# Editing a nanobody against Cmr5

The target is the CRISPR type III-B/RAMP module-associated protein Cmr5 from *Clostridium*.

Target sequence: MDNKSRIIDLNRKRAITSYINLKRFLKDCNINDNNKKRMRSCCRKLPLLIKNNGLLNTLNFIKEKDNGKNEFSYLYSWIEDWLNRIEDDHGGDIIKKLVTLDNSGYYIYTKEAIQISIWYKRHAESMIAEAM

Starting nanobody, numbered sequentially along the chain: QVQLQESGGGLVQAGESLRLSCAASGGTDRLYEMGWFRQAPGKEREFVASIRWVSGNTYAMDFVKGRFTISRDNSKNTLYLQMNSLKPEDTAVYYCAASLNVRLSTRPEDFNYWGQGTQVTVSS

The two are predicted to dock like this:
């Protein structure tokens, strides 16, 4: 399998994973309309938040708002689970991982987070109405 | 209600292999994690391995790494546990479990649905 095929496969996997995650969030009976509205807002801002403030700061911000049951709980868990694929650290604490990485490792994780967050933004805009 | 049905247990000799299956039905579109726990006589239920249902990421306890492999078949909504190089200490009732919790967990209390269990007995 050549590098071009691997890049296309990864981007497709980003798109599918983010789509399924958002779809399940929207079907959760414990998620109200305000949760959905805030998820849309968060997803739209996410790529720029990571780019401007850094991955670690963005994850800490999300975790501060995470109460175990809300949109921030979902978003944090989705990003953590996805990033843990990079070194097969399944089940790992992503914040602990990031603080131990050297600069090149941190850059790899940040780039990947931006890539999947672009898909979350795109899906949220199409799947969640801006509703009044 | 999610329903889970294990199969594939039995009696084997040390060093042999077994493959456990867990068929899931009824509202599986909201599951975030499926996994295997085991309970030996007189012991508490312990986590063995799990898979994140959307991403496919797997996690297994150190005591089974290299010997047990968890996998899934999404077309059949089925979870598998391939158990190789079985030891007498692997003797237990094996339970399939599923969670609606988006957070990964290895604790039994965080799993919402359970199968009835399948016995695995490994003789020396």
């Amino acid at each position: 399998m050549d590098n071009k095929s691997r890049i296309i496969d990864l981007n497709r996997k980003r798109a599918i994973t983010s789509y399924i995650n958002l779809k399940r969030f929207l079907k959760d009976c414990n998620i109200n309309d305000n949760n959905k509205k805030r998820m849309r807002s968060c997803c739209r801002k996410l790529p720029l938040l990571i780019k401007n403030n850094g991955l670690l700061n963005t994850l800490n911000f999300i975790k501060e708002k995470d109460n175990g049951k809300n949109e921030f709980s979902y978003l944090y868990s989705w990003i953590e689970d996805w990033l843990n694929r990079i070194e097969d650290d399944h089940g790992g604490d992503i914040i602990k991982k990031l603080v131990t990485l050297d600069n090149s490792g941190y850059y790899i994780y940040t780039k990947e987070a931006i890539q999947i967050s672009i898909w979350y933004k795109r899906h949220a805009e199409s799947m969640i109405a801006e509703a009044m | 209600q999610v329903q889970l049905q294990e199969s594939g247990g039995g009696l084997v000799q040390a060093g042999e292999s077994l493959r456990l299956s867990c068929a899931a039905s009824g509202g599986t579109d909201r599951l975030y994690e499926m996994g295997w726990f085991r309970q030996a006589p007189g012991k508490e239920r312990e986590f063995v391995a799990s898979i994140r249902w959307v991403s496919g990421n797997t996690y297994a306890m150190d005591f089974v790494k290299g010997r047990f492999t968890i996998s899934r078949d999404n077309s059949k909504n089925t979870l598998y546990l391939q158990m190789n190089s079985l030891k007498p200490e692997d003797t237990a009732v094996y339970y399939c479990a599923a969670s609606l919790n988006v957070r990964l967990s290895t604790r039994p209390e965080d799993f919402n649905y359970w199968g009835q269990g399948t016995q695995v007995t490994v003789s020396s």

All structures and outcomes here are computed predictions, plausible but untested by experiment.

## Trial 1: Leu31→Thr, Val54→Ala, Val102→Ile, Leu104→Asp

The binder's Leu31 makes a backbone hydrogen bond to target Arg24. Val54 rests against target Ile20 and Arg24, Val102 against Ser73, Tyr74 and Ser77, and Leu104 against Gly91.

Compared with the starting design, this binder shows a large loss of predicted affinity. No reliable pose emerges, so no single edit can be blamed. The start remains the working design.

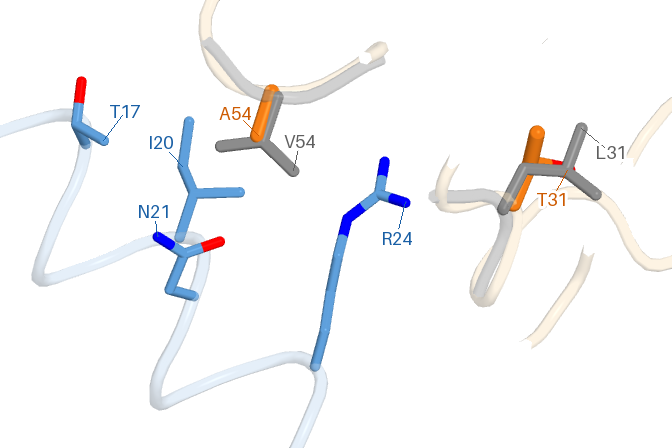
Val54→Ala and Leu31→Thr on the earlier pose near target Ile20 and Arg24, with old side chains gray, new ones orange and target residues blue. Each close-up shows one of several predicted models, with close polar atoms joined by dashes; the text follows the consensus of the predictions, so the two can differ.

## Trial 2: Ser55→Leu

Ser55, in the binder's CDR2 loop, only grazes target Asp81.

In this mutant, predicted binding is greatly enhanced. Leu55 nestles against target Thr17, Asp81, Trp82 and Arg85, with a backbone hydrogen bond to Arg85. Leucine probably buries surface that serine cannot reach, since even charged residues offer nonpolar stems to pack against. Elsewhere, binder Thr58 and Val102 gain backbone hydrogen bonds to target Gly91 and Ser77, while some packing against Ile20 and His90 is lost. Leu55 joins the working design.

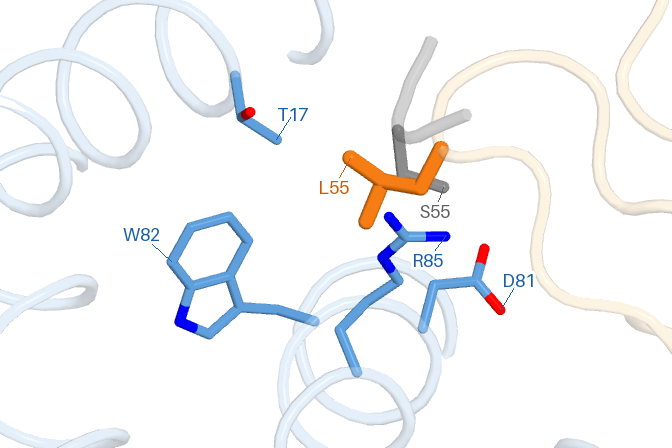
Ser55→Leu with target Thr17, Asp81, Trp82 and Arg85.

## Trial 3: Arg103→His

Arg103, in the binder's CDR3, forms a salt bridge with target Asp66, lies against Ser73 and Tyr76, and hydrogen-bonds to Ser77.

Under this edit, computed affinity moves sharply downward. The nanobody binds in a different pose, with His103 against target Trp82, Arg85 and Ile86 and hydrogen-bonded to the Trp82 backbone. The rigid ring may fit poorly between the original polar partners. Arg103 stays.

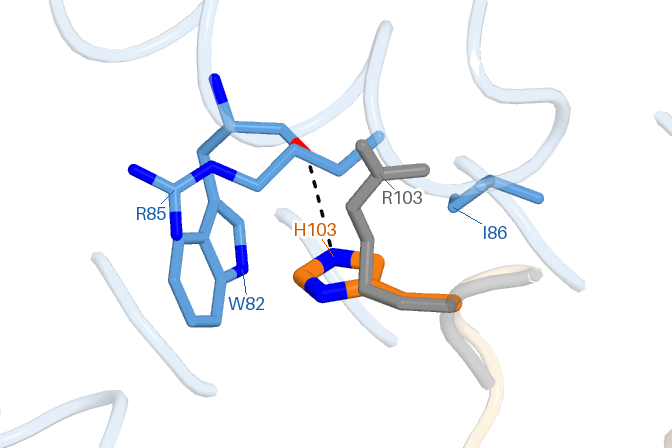
Arg103→His with target Trp82, Arg85 and Ile86, the old binder overlaid on the new pose.

## Trial 4: Leu55→Lys, Arg103→Tyr

Binder Leu55 covers the patch around target Trp82, while Arg103 pairs with target Asp66.

Relative to the working design, the binder carrying both edits loses much of its expected affinity and cannot be placed with confidence. Lysine may be repelled by target Arg85, or tyrosine may be too bulky. Neither is kept.

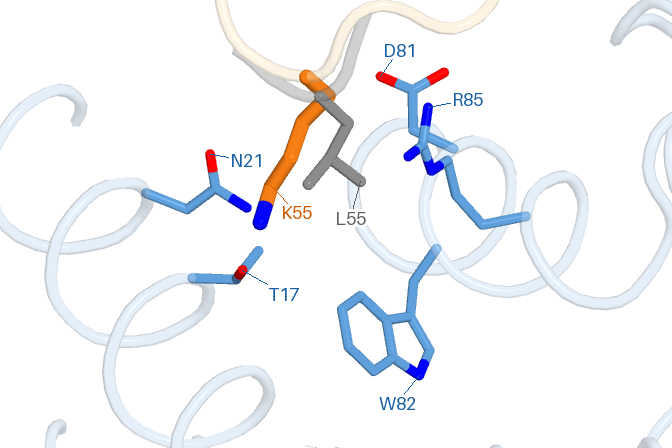
Leu55→Lys on the earlier pose, near target Asp81, Trp82 and Arg85.

## Trial 5: Asp29→Glu, Arg30→Lys, Leu55→Phe, Asn57→Ile

In the binder's CDR1, Asp29 makes a backbone hydrogen bond to target Arg24, which Arg30 brushes. Binder Leu55 and Asn57 both lean on target Arg85, and Asn57 hydrogen-bonds to the target's Asp81 backbone.

For this mutant, modelled binding is greatly diminished, and the pose is uncertain. Isoleucine has no side-chain hydrogen bond to offer, and phenylalanine may crowd leucine's site, so either could contribute. All four edits are dropped.

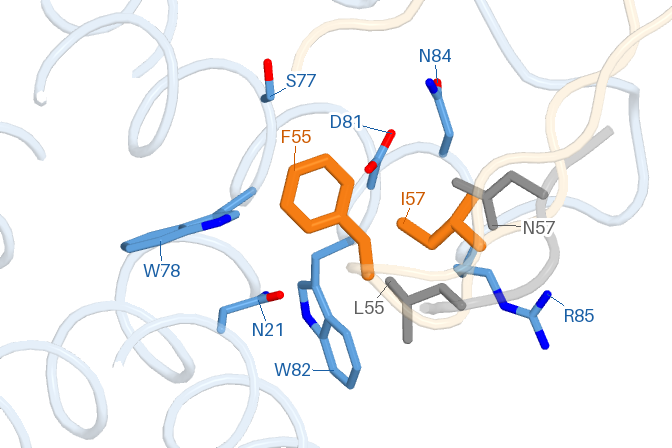
Leu55→Phe and Asn57→Ile on the earlier pose, near target Asp81, Trp82 and Arg85.

## Trial 6: Leu55→Met, Thr58→Asp

Binder Leu55 occupies the target's Trp82 patch. Thr58 hydrogen-bonds to target His90 and, backbone to backbone, to Gly91.

With these edits, predicted affinity falls steeply. The pose shifts: Met55 merely skims target Arg24, Asp58 finds no stable partner, and binder Asn57 loses its hold on target Asp81 and Arg85. Flexible methionine may anchor the loop less well, or aspartate's charge may be unwelcome. Both are discarded.

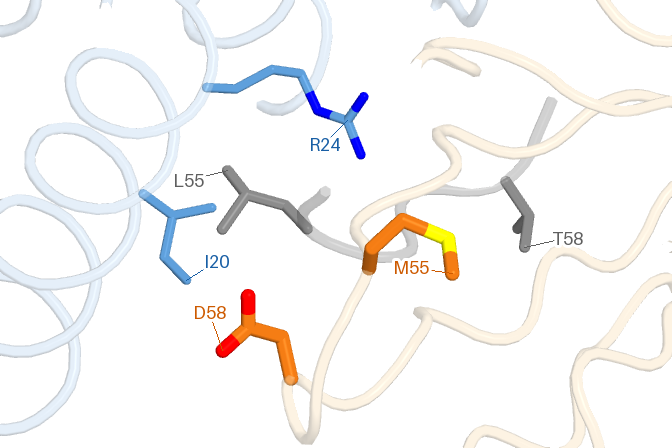
Leu55→Met and Thr58→Asp with target Ile20 and Arg24, the old binder overlaid on the new pose.

## Trial 7: Thr58→Asn

Binder Thr58, which links CDR2 to target His90 and Gly91, now changes alone.

Against the working design, this binder shows a large drop in computed affinity, with no dependable pose. A backbone bond can still depend on its side chain, and threonine's branching may hold the chain in the shape that bond needs. Thr58 stays.

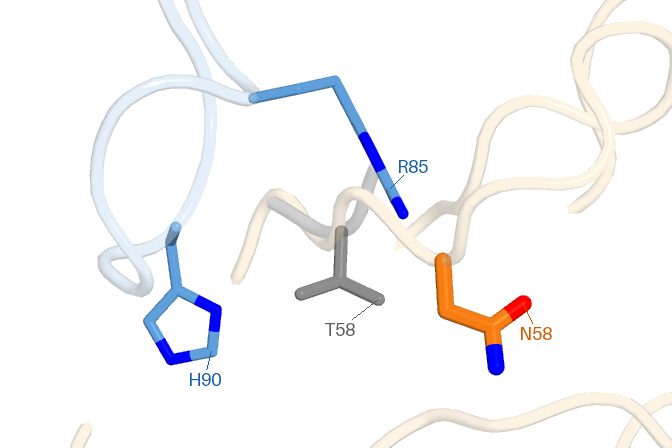
Thr58→Asn on the earlier pose, near target Arg85 and His90.

## Trial 8: Val54→Ile, Leu104→Arg

Binder Val54 sits against target Arg24, and Leu104 makes only glancing contact with target Gly92.

In the double mutant, predicted binding is enhanced. Ile54 keeps valine's contact. Arg104 forms a salt bridge with target Glu80, lies against Gly92 and hydrogen-bonds to its backbone. These new interactions suggest that a long, positive side chain suits the site, though this trial cannot divide the credit. Both edits are carried forward.

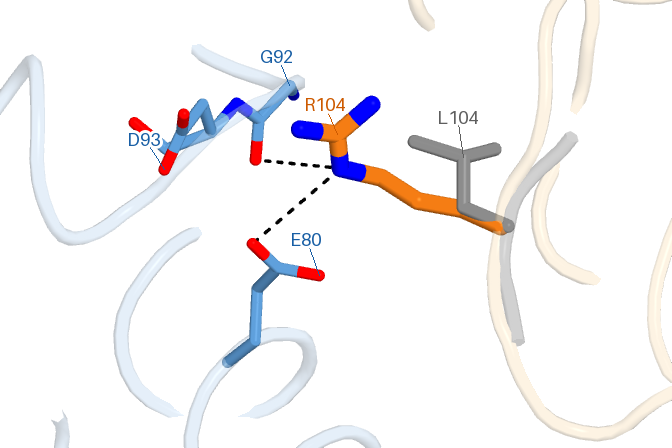
Leu104→Arg with target Glu80, Gly92 and Asp93.

## Trial 9: Trp53→Leu, Asn101→Ser, Arg103→Asn, Phe111→Tyr

Binder Trp53, Asn101 and Phe111 have no lasting contact with Cmr5. Arg103 still engages target Asp66, Ser73, Tyr76 and Ser77.

Under these edits, expected affinity moves upward. Asn103 hydrogen-bonds to target Asp66 and Ser77, so the salt bridge appears dispensable. Ser101 lightly touches target Gly68, Val102 gains packing against target Ser77, and Leu53 and Tyr111 make no consistent contact. The contacts do not reveal which edit helps. All four enter the working design.

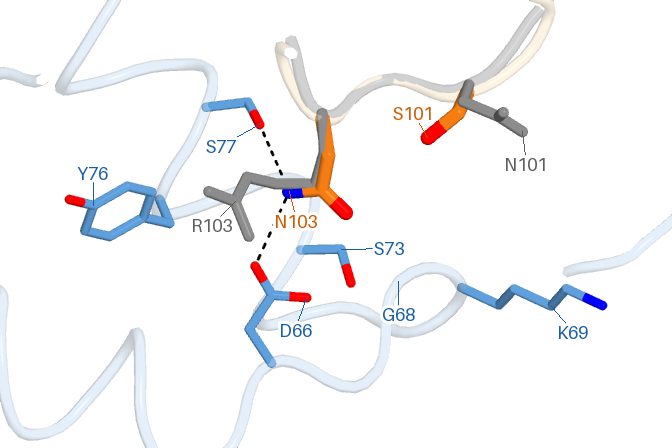
Arg103→Asn and Asn101→Ser with target Asp66, Gly68 and Ser77.

## Trial 10: Asp29→Leu, Arg30→Asn, Tyr32→Leu, Val102→Ser

Binder Asp29 and Arg30 hold target Arg24 through backbone hydrogen bonds, with Tyr32 lying against it. Val102 covers target Ser73, Tyr74 and Ser77.

This mutant's modelled binding is severely diminished, and no convincing pose is found. The edits may disturb CDR1's cradle around target Arg24, remove useful nonpolar packing in CDR3, or both. None is kept.

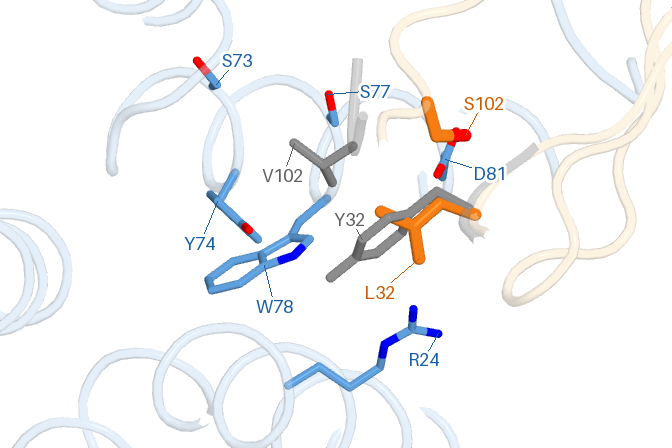
Val102→Ser and Tyr32→Leu on the earlier pose, near target Arg24, Tyr74 and Ser77.

## Trial 11: Arg52→Val

Binder Arg52, in CDR2, presses against target Asp81 and forms a salt bridge with it.

Compared with the working design, the binder carrying Val52 shows a large loss of predicted affinity and has no trustworthy pose. Valine lacks both reach and charge, so this lone edit suggests that the pairing with Asp81 matters. Arg52 stays.

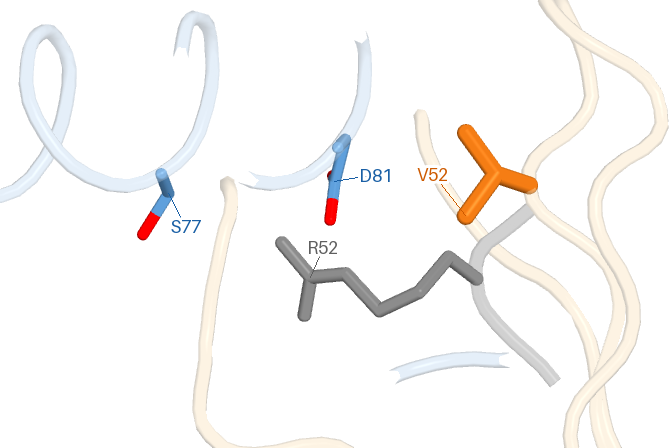
Arg52→Val with target Ser77 and Asp81.

## Trial 12: Arg104→Asn

Binder Arg104 spans target Glu80 and Gly92.

In this mutant, computed binding is much weaker. Asn104 turns to target Asp66 and Ser73, and binder Val102 loses its contacts with target Ser77. Binder Arg52 picks up a salt bridge to Glu80, apparently without compensating. Asparagine, short and neutral, probably cannot serve both of arginine's partners. Arg104 stays.

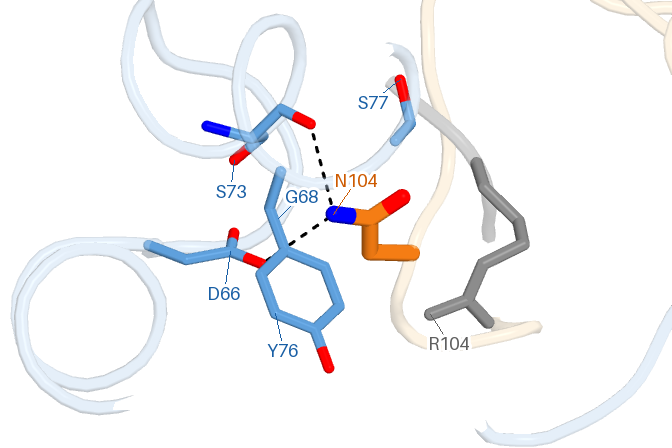
Arg104→Asn with target Asp66 and Ser73, the old binder overlaid on the new pose.

## Trial 13: Leu31→Gly, Leu55→Gly

Binder Leu31 makes a backbone hydrogen bond to target Arg24, and Leu55 fills the target's Trp82 patch.

With two glycines, predicted affinity drops sharply, leaving the pose unresolved. Losing Leu55's packing is a plausible cause, although glycine could also loosen either loop. Both leucines remain.

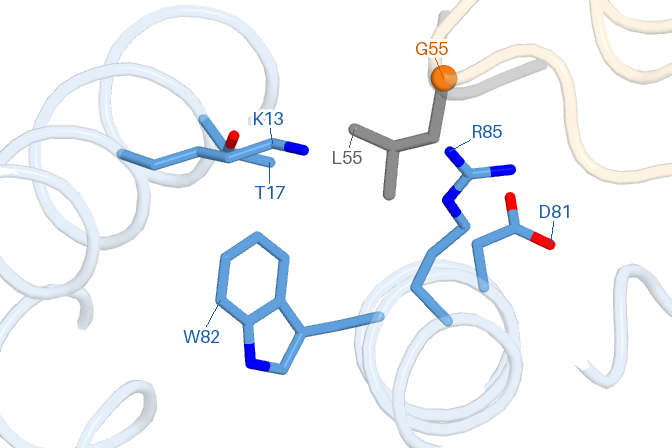
Leu55→Gly on the earlier pose, near target Thr17, Trp82 and Arg85.

## Trial 14: Tyr32→Asp, Asn57→His

Binder Tyr32 flanks target Arg24, while Asn57 bonds to the target's Asp81 backbone and rests on Arg85.

Relative to the working design, this binder shows far lower expected affinity and no reliable placement. Aspartate gives up tyrosine's broad ring, and histidine may miss asparagine's bonding geometry, but their effects cannot be separated. Neither is kept.

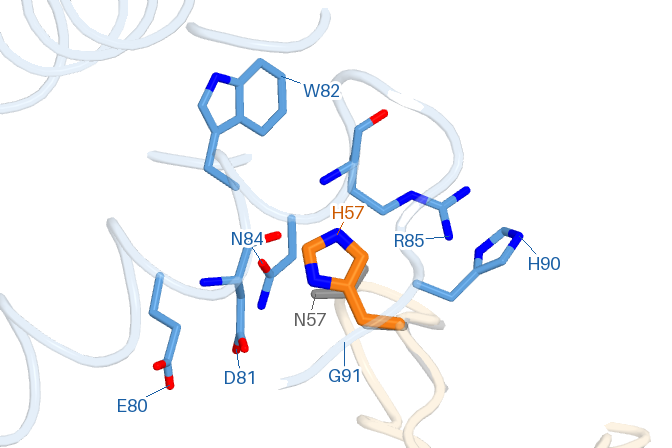
Asn57→His on the earlier pose, near target Asp81 and Arg85.

## Trial 15: Val102→Phe, Arg104→His

Binder Val102 lies on the target helix at Ser73, Tyr74 and Ser77, and Arg104 pairs with target Glu80.

For this mutant, modelled binding is greatly diminished, with no well-defined pose. Phenylalanine may be too large for valine's space, and histidine, shorter and mostly neutral, is unlikely to preserve the salt bridge. Both are dropped.

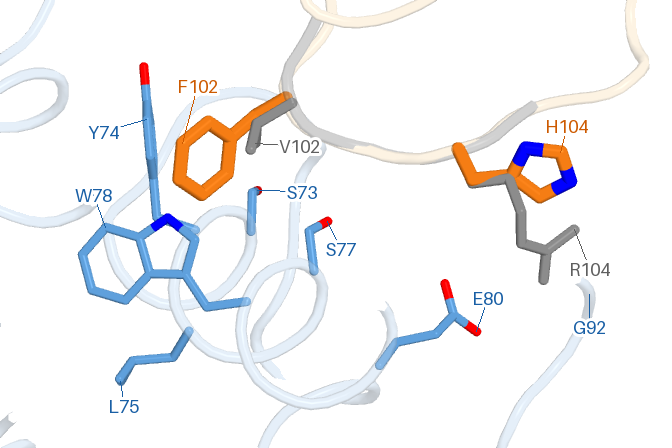
Val102→Phe and Arg104→His on the earlier pose, near target Tyr74, Ser77, Glu80 and Gly92.

## What this target wants

The best design comes from trial 9 and is predicted to bind far better than the start. It carries Trp53→Leu, Val54→Ile, Ser55→Leu, Asn101→Ser, Arg103→Asn, Leu104→Arg and Phe111→Tyr.

Final sequence: QVQLQESGGGLVQAGESLRLSCAASGGTDRLYEMGWFRQAPGKEREFVASIRLILGNTYAMDFVKGRFTISRDNSKNTLYLQMNSLKPEDTAVYYCAASLSVNRSTRPEDYNYWGQGTQVTVSS

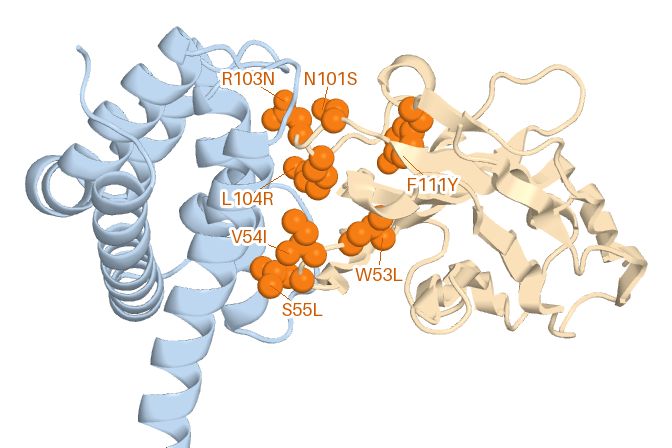
The final complex, with the target pale blue, the binder pale orange and side chains that differ from the start as orange spheres.

In the binder's CDR2, the predictions favor nonpolar leucine at 55 against the target's Trp82 patch, positive arginine at 52 for target Asp81, and branched threonine at 58 beside target Gly91. In CDR3, they favor long, positive arginine at 104 for target Glu80, and a hydrogen-bonding asparagine or arginine at 103 for target Asp66 and Ser77.

Grouped edits give weaker support for keeping compact Val102, polar Asn57, and the binder's residues 29 to 32, which surround target Arg24 together with Ile54.

The predictions argue against shortening and neutralizing binder Arg52 or Arg104, and against asparagine at 58 or histidine at 103. Every replacement of Leu55 also fares poorly, though always alongside other edits, so the predictions favor leaving it in place.